Client: The site features a tyrosine on a target loop, amid arginines and lysines. The target is an ASCH domain-containing protein from Candidatus Saccharibacteria, and the binder is a 70-residue minibinder.

Target sequence: MTARKVKISTRPSRSAVSGSKIAKPRLHKGCRRKTQSSGQAMLARNIKHHHAAPARKMRIKKPYYDAIMSGRKTLEVRVGYGSIKRLRAGELLQLETGHESGAVRIKSIRIYDNFAKMLAAEDWRQIVPQAKDRAEALQLLQKIYPPRKEKLGVYAIEIAKLEKGKSAKGKKSK

Starting binder: MSSKEQFKELKKQVTALFYDLKEQFVEENREELEAEGITYEEVKEEFIDARDSFLYDLAQEMGVDEYDGV

Folding the sequences together gives this model.
Amino acid sequence: MTARKVKISTRPSRSAVSGSKIAKPRLHKGCRRKTQSSGQAMLARNIKHHHAAPARKMRIKKPYYDAIMSGRKTLEVRVGYGSIKRLRAGELLQLETGHESGAVRIKSIRIYDNFAKMLAAEDWRQIVPQAKDRAEALQLLQKIYPPRKEKLGVYAIEIAKLEKGKSAKGKKSK
Amino acid sequence: MSSKEQFKELKKQVTALFYDLKEQFVEENREELEAEGITYEEVKEEFIDARDSFLYDLAQEMGVDEYDGV
Repeated sequence: MTARKVKISTRPSRSAVSGSKIAKPRLHKGCRRKTQSSGQAMLARNIKHHHAAPARKMRIKKPYYDAIMSGRKTLEVRVGYGSIKRLRAGELLQLETGHESGAVRIKSIRIYDNFAKMLAAEDWRQIVPQAKDRAEALQLLQKIYPPRKEKLGVYAIEIAKLEKGKSAKGKKSK
Repeated sequence: MSSKEQFKELKKQVTALFYDLKEQFVEENREELEAEGITYEEVKEEFIDARDSFLYDLAQEMGVDEYDGV
């Protein structure tokens, strides 16, 4: 009876459901690169490769958005919904709140069994800077996520505001 | 009707749909589930998780904050 509940939940339907969101456009598995439009297909591929892929969108509430953009909050916390599990370090996120949006980069993703373990390992002020202490931060998280949601995994997503182009140059020079 | 009220109604409909899908899955696979030792509660949890992943994406698309994180 122990640990049993986990065996069919190993990455299963959730990944499958979220994976279909990408729809693996193999919709043209038989659609060969016929010469008829090979030039157009090649041009279309080159255009897509030259454009930076659009940042994945993520909705966030205004107070947390403001805290992120001011640098007061560096960790966004979600549970392991399918699209959250697909996030990767280095990826761009377009954070959206109401009519505002801003770009951030994922620096790292850390996964915990529950919120209490996460709050023991992370600086709660970087997650919920509005909370008065760790206990209030835990209460806020548990109010958003009922305890059963922790089974999905607790994702601490470390983010930083997108650097402007000037930083890329400094990285290379001495 | 606001997007929040629309989402609330859709959430009810999606919840009912996933419940029906779970019941159909259990009915169609009862012997296999029993042979594998997979409980109804385990199946229920998988369908709830799938439903919530769907609703999360739906809330993002509709601009509704019900599934927003921290």

How do they meet?

Consultant: All structures and binding effects here are predictions from modelled interfaces, not measurements. The binder's second helix lies against that tyrosine, the target's Tyr81, while its tail reaches target Arg59 and a hydrophobic pocket. Every substitution is in the binder, and each variant is compared with the reference, the best design so far.

Client: What happens with methionine in place of Ile48 and glutamate in place of Asp68?

Consultant: That scores above the starting design and becomes the reference. In the tail, Glu68 trades a salt bridge with target Arg59 for one with Lys61 and adds packing against Ile60. The pose shifts, letting binder Asp65 pair with Arg59. Met48 makes no lasting contact, but neither substitution is tested alone here.

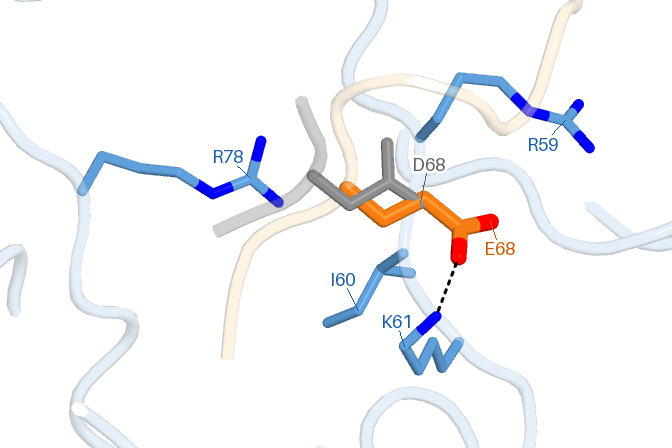
Glutamate in place of Asp68 near target Arg59, Ile60 and Lys61, with the old side chain gray, the new orange and the target's residues blue. Only one of the repeated predictions is pictured each time, with dashes for its possible hydrogen bonds; a bond that most other predictions lack is treated as absent in the text.

Client: Tryptophan in place of Tyr56, with threonine in place of Asp57?

Consultant: The variant scores far below the reference, with no reliable placement. On the second helix, Tyr56 hydrogen-bonds to target Arg78 and rests against Tyr81 and Ile84, while Asp57 engages Ser83 and Arg86. Tryptophan may be too bulky, and threonine lacks the charge.

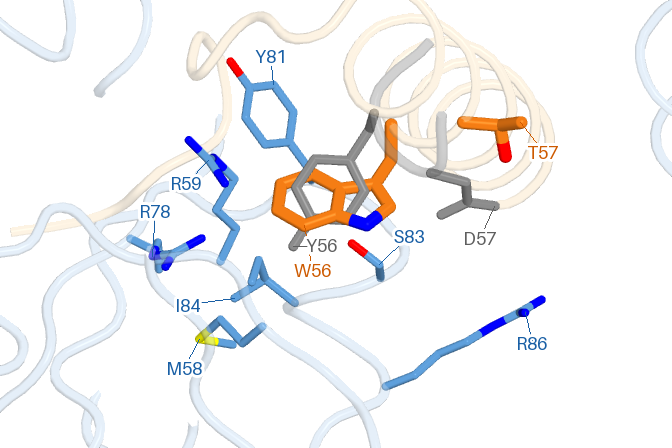
Tryptophan in place of Tyr56 and threonine in place of Asp57, near target Arg78, Tyr81, Ser83 and Arg86.

Client: Glutamate in place of Ser53 and tyrosine in place of Gly69?

Consultant: Together they score far below the reference. Glu53 keeps serine's contacts with target Tyr81 and Gly82. Gly69 skims a tight spot lined by target Glu76, Val77 and Arg78, whereas tyrosine lies against Arg59 and the pose moves. Crowding in the tail is a plausible cause.

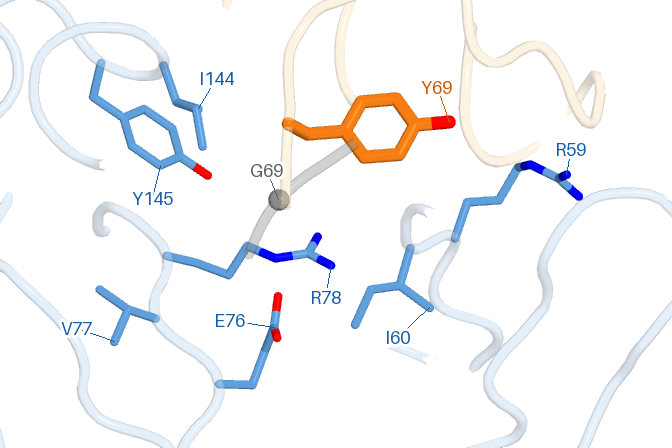
Tyrosine in place of Gly69, with target Arg59, Glu76, Val77 and Arg78.

Client: How about alanine in place of Asp52 and isoleucine in place of Glu68?

Consultant: This pair also scores far below the reference. Both positions keep their packing partners, but the salt bridges from 52 to target Lys149 and from 68 to target Lys61 vanish. Either loss could matter on such a positive surface.

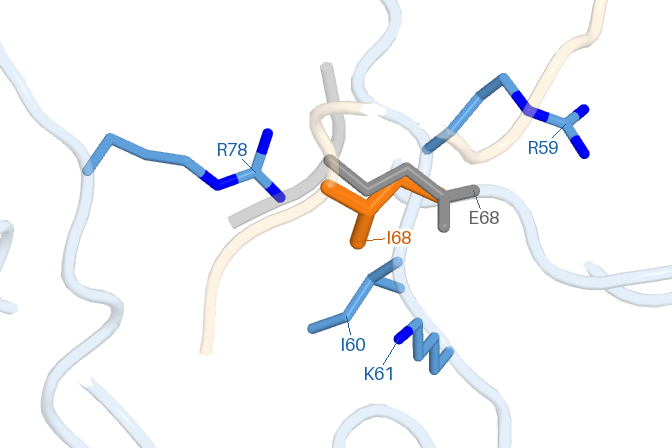
Isoleucine in place of Glu68, beside target Arg59, Ile60 and Lys61.

Client: Alanine in place of Glu32, plus lysine in place of Ser53?

Consultant: It scores far below the reference, and the binder finds no dependable position. Glu32, on the first helix, has no steady partner. Ser53 hydrogen-bonds to the backbone of target Gly82, where a long, positive side chain may fit poorly.

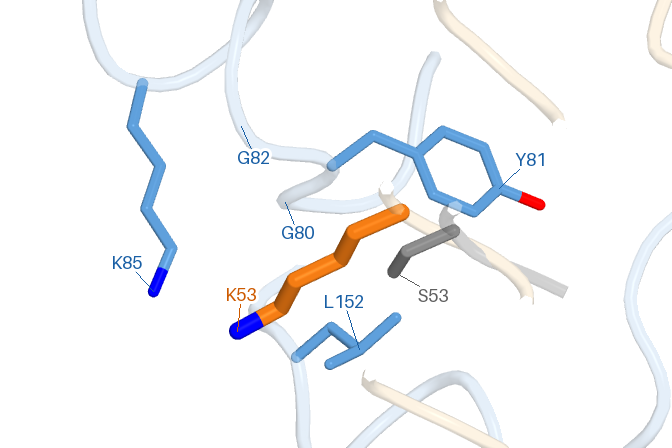
Lysine in place of Ser53, near target Tyr81, Gly82 and Lys85.

Client: Lysine in place of Glu46 and isoleucine in place of Val70?

Consultant: These score above the reference and are carried forward. Like valine, the terminal Ile70 nestles against target Tyr64, Leu141 and Ile144 and keeps its backbone hydrogen bonds, but it also reaches Val128 and Leu140. Position 46 has little contact either way, so fuller pocket filling is the likelier explanation.

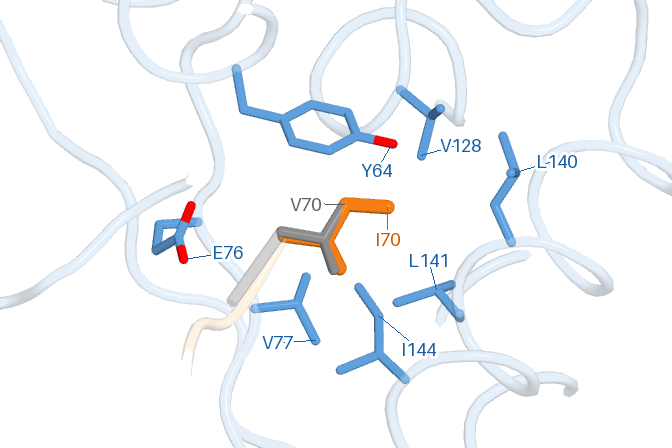
Isoleucine in place of Val70, among target Tyr64, Val128, Leu140, Leu141 and Ile144.

Client: Isoleucine in place of Leu17, with glutamine in place of Ala59?

Consultant: That variant scores far below the reference. Neither new residue holds on to the target, yet the pose shifts, and binder Asp52 loses its bridge to target Lys149. Direct contacts don't explain it; the binder's own helix packing may be disturbed.

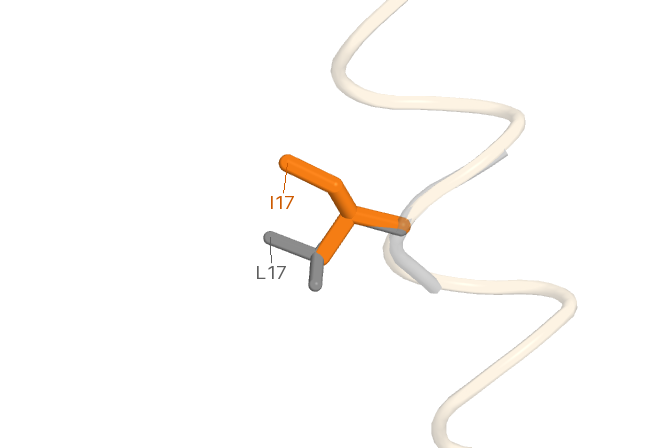
Isoleucine in place of Leu17, with the old binder overlaid on the new pose and no target residue close enough to draw.

Client: What about just aspartate in place of Glu68?

Consultant: It scores above the reference and takes over. The shorter acid bridges both target Arg59 and Lys61, where glutamate bridges only Lys61. Since this restores the starting residue, glutamate's earlier success may reflect its pairing with Met48 or a different pose.

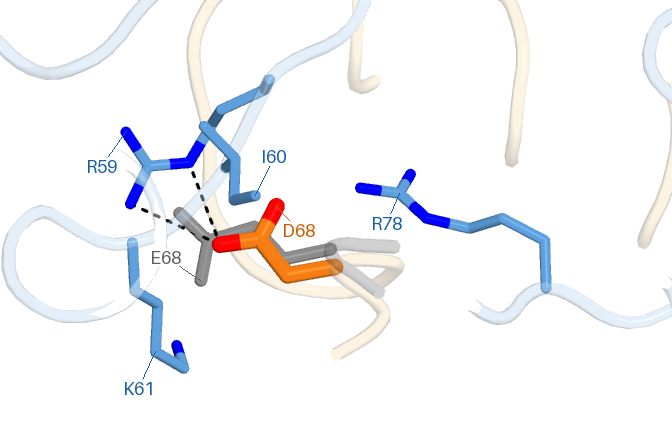
Aspartate in place of Glu68, with target Arg59, Ile60 and Lys61.

Client: Tryptophan in place of Gln60 and glutamine in place of Asp65?

Consultant: The result scores far below the reference, without a credible binding arrangement. Gln60 hydrogen-bonds to the backbone of target Arg59, and Asp65 pairs with target Lys61. A bulky ring and a lost charge could each loosen that edge.

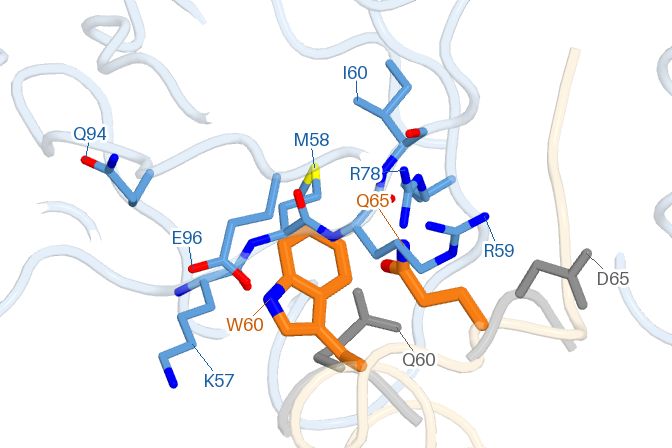
Tryptophan in place of Gln60 and glutamine in place of Asp65, overlaid on the earlier pose near target Lys57, Met58 and Arg59.

Client: And glutamate in place of Asp57?

Consultant: It scores below the reference. The hydrogen bond to target Ser83 survives, but binder Asp52 and Asp68 lose their bridges to target Lys149 and Lys61, respectively. The extra length may nudge the helix.

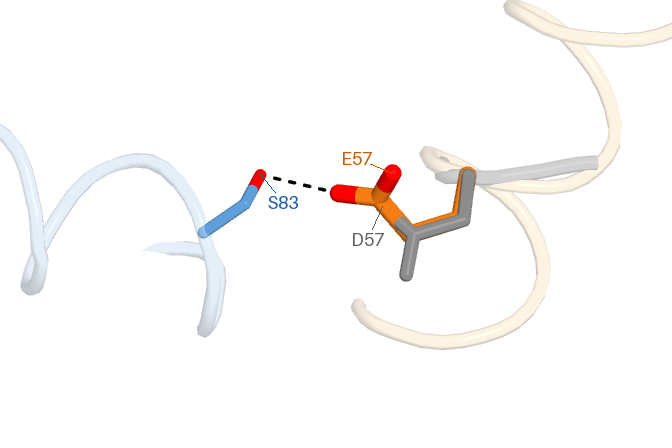
Glutamate in place of Asp57 beside target Ser83, with the old binder overlaid on the new pose.

Client: Valine in place of Asp49, with serine in place of Gly63?

Consultant: This one scores about level with the reference, which stays. Val49 still leans on target Leu152 but gives up salt bridges to Arg148 and Lys151, while Ser63 only grazes the target. Those bridges appear dispensable here.

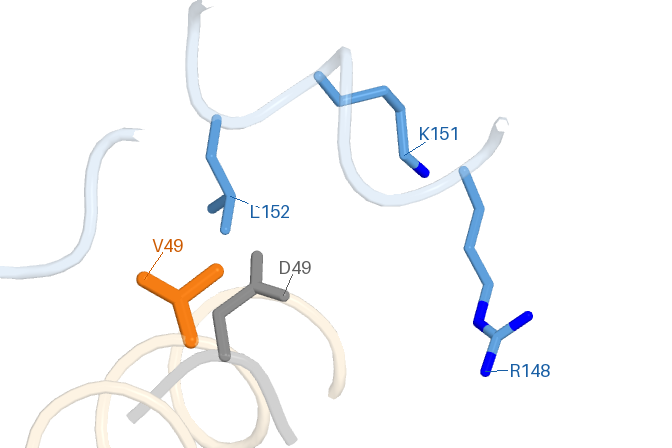
Valine in place of Asp49, near target Arg148, Lys151 and Leu152.

Client: Asparagine in place of Ser53, arginine in place of Tyr56 and glutamate in place of Gln60?

Consultant: The trio scores far below the reference and has no convincing pose. The original residues form a row of hydrogen bonds to target Gly82, Arg78 and Arg59. Arginine at 56 might repel Arg78, but the causes cannot be separated.

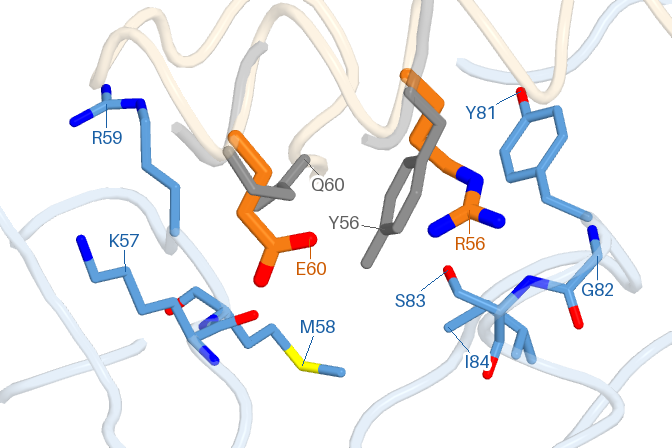
Arginine in place of Tyr56 and glutamate in place of Gln60, overlaid on the earlier pose near target Arg59, Tyr81 and Ile84.

Client: Glutamate in place of Asp49, asparagine in place of Asp52 and phenylalanine in place of Tyr56?

Consultant: Conservative as they look, they score far below the reference, leaving the placement uncertain. Glutamate lengthens the acid facing target Lys151, asparagine removes the charge facing Arg148 and Lys149, and phenylalanine lacks the hydroxyl for Arg78. Any could contribute.

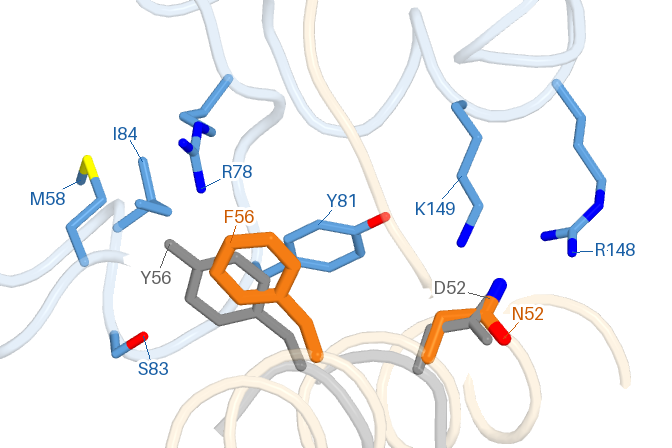
Phenylalanine in place of Tyr56 and asparagine in place of Asp52, overlaid on the earlier pose near target Arg78, Tyr81, Arg148 and Lys149.

Client: Asparagine in place of Asp49 and methionine in place of Tyr67?

Consultant: That scores below the reference. Asn49 drops its salt bridges, though the valine variant tolerates that. Met67 still touches target Tyr81, but neighboring Asp68 loses target Lys61, so the aromatic ring may help position the tail.

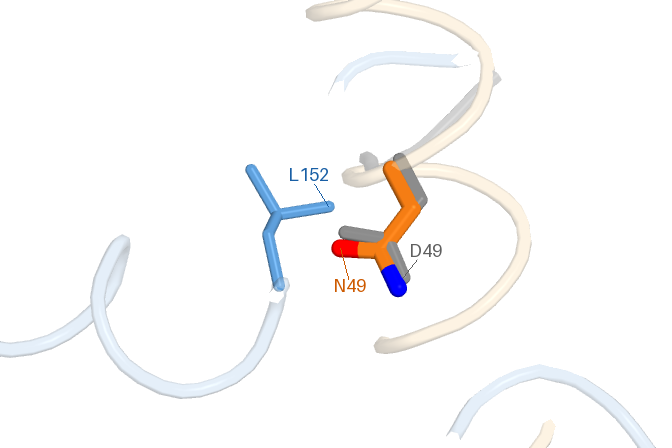
Asparagine in place of Asp49 beside target Leu152, with the old binder overlaid on the new pose.

Client: Glutamine in place of Met1, alanine in place of Ser3 and leucine in place of Asp52?

Consultant: This variant scores above the reference and replaces it. Positions 1 and 3 stay clear of the target. Leu52 exchanges salt bridges for packing against target Arg148, Lys149 and Leu152, while keeping Tyr81. In the shifted pose, binder Glu45 pairs with Arg148. Leucine probably suits the greasy stems of those basic residues, which alanine is too short to cover.

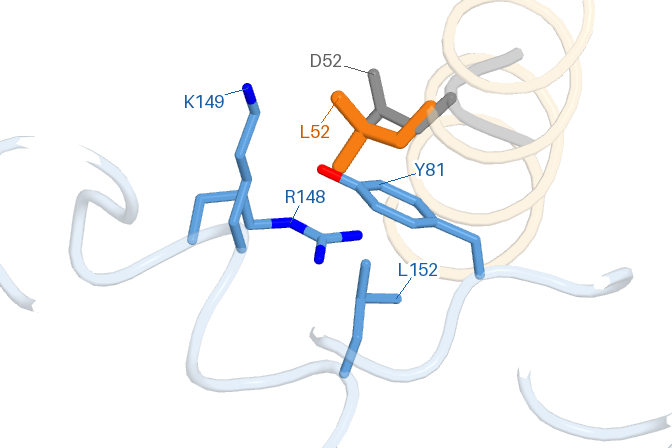
Leucine in place of Asp52 among target Tyr81, Arg148, Lys149 and Leu152, with the old binder overlaid on the new pose.

Client: Tyrosine in place of Asp49 and methionine in place of Leu58?

Consultant: They score below the reference. Tyr49 lies against target Lys151 and Leu152 but forfeits the bridge to Arg148, which binder Glu45 and Leu52 also release as the pose moves. Met58 has no regular target contact. The large ring may displace the helix.

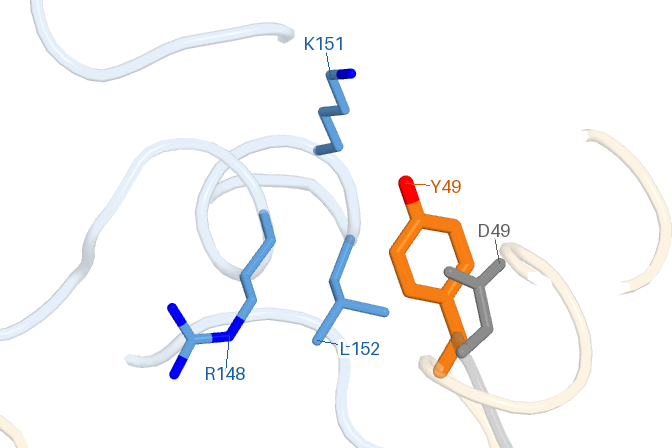
Tyrosine in place of Asp49, with target Arg148, Lys151 and Leu152.

Client: Leucine in place of Glu28, glutamine in place of Glu45 and serine in place of Asp49?

Consultant: The combination scores far below the reference. Position 28 loses touch with target Lys29, and the other two surrender their salt bridges around target Arg148 and Lys151. Stripping several acids at once probably costs too much attraction.

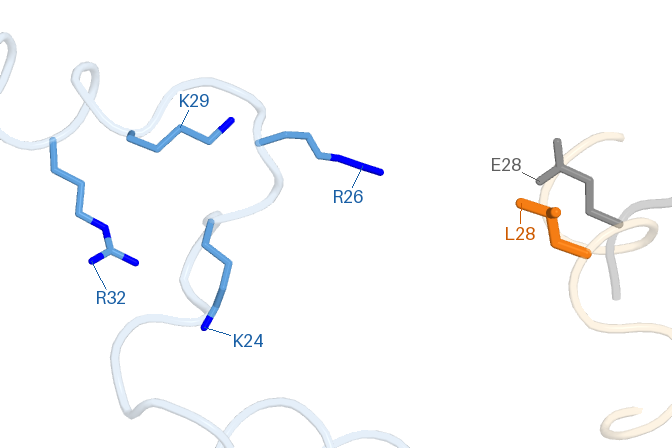
Leucine in place of Glu28, near target Lys24, Arg26, Lys29 and Arg32.

Client: Isoleucine in place of Phe25, methionine in place of Lys46 and proline in place of Ala59?

Consultant: This scores far below the reference, with no trustworthy pose. The original residues merely brush the target, so contacts explain little. Proline may break the second helix.

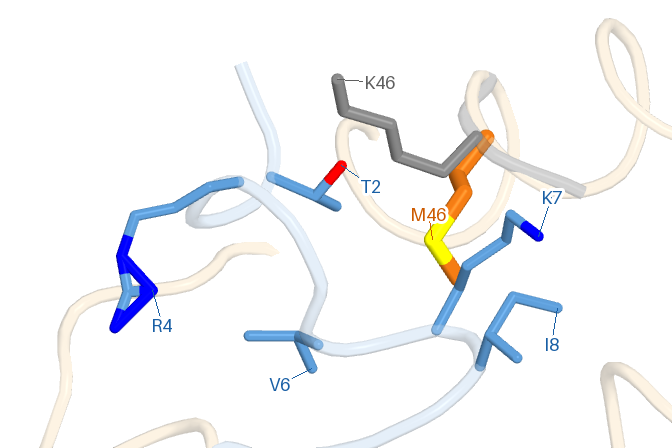
Methionine in place of Lys46, overlaid on the earlier pose near target Arg4, Val6 and Lys7.

Client: Which design comes out best overall?

Consultant: The one carrying Gln1, Ala3, Lys46, Met48, Leu52 and Ile70, with Asp68 restored. It scores far above the start, and its interface is predicted with confidence.

Final binder: QSAKEQFKELKKQVTALFYDLKEQFVEENREELEAEGITYEEVKEKFMDARLSFLYDLAQEMGVDEYDGI

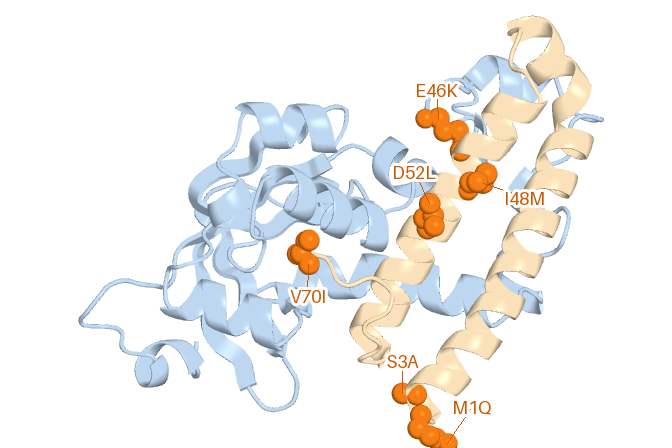
The final complex, with the target pale blue, the binder pale orange and side chains that differ from the start as orange spheres.

Client: So what does this target want?

Consultant: The predictions favor isoleucine at binder position 70 for the hydrophobic pocket, and leucine at 52 between target Tyr81, Arg148 and Lys149. Around them, they favor keeping Ser53, Tyr56, Asp57 and Gln60 for hydrogen bonds, Tyr67 against target Tyr81, and Gly69 in its tight spot. Acids suit the basic rim: Asp68 by target Arg59 and Lys61, and Glu45 by target Arg148. Position 49 appears to accept aspartate or valine.

They disfavor lengthening Asp57 and, on evidence from combined substitutions, enlarging 53 or 69, replacing Tyr56 or Ala59, and removing several acids together.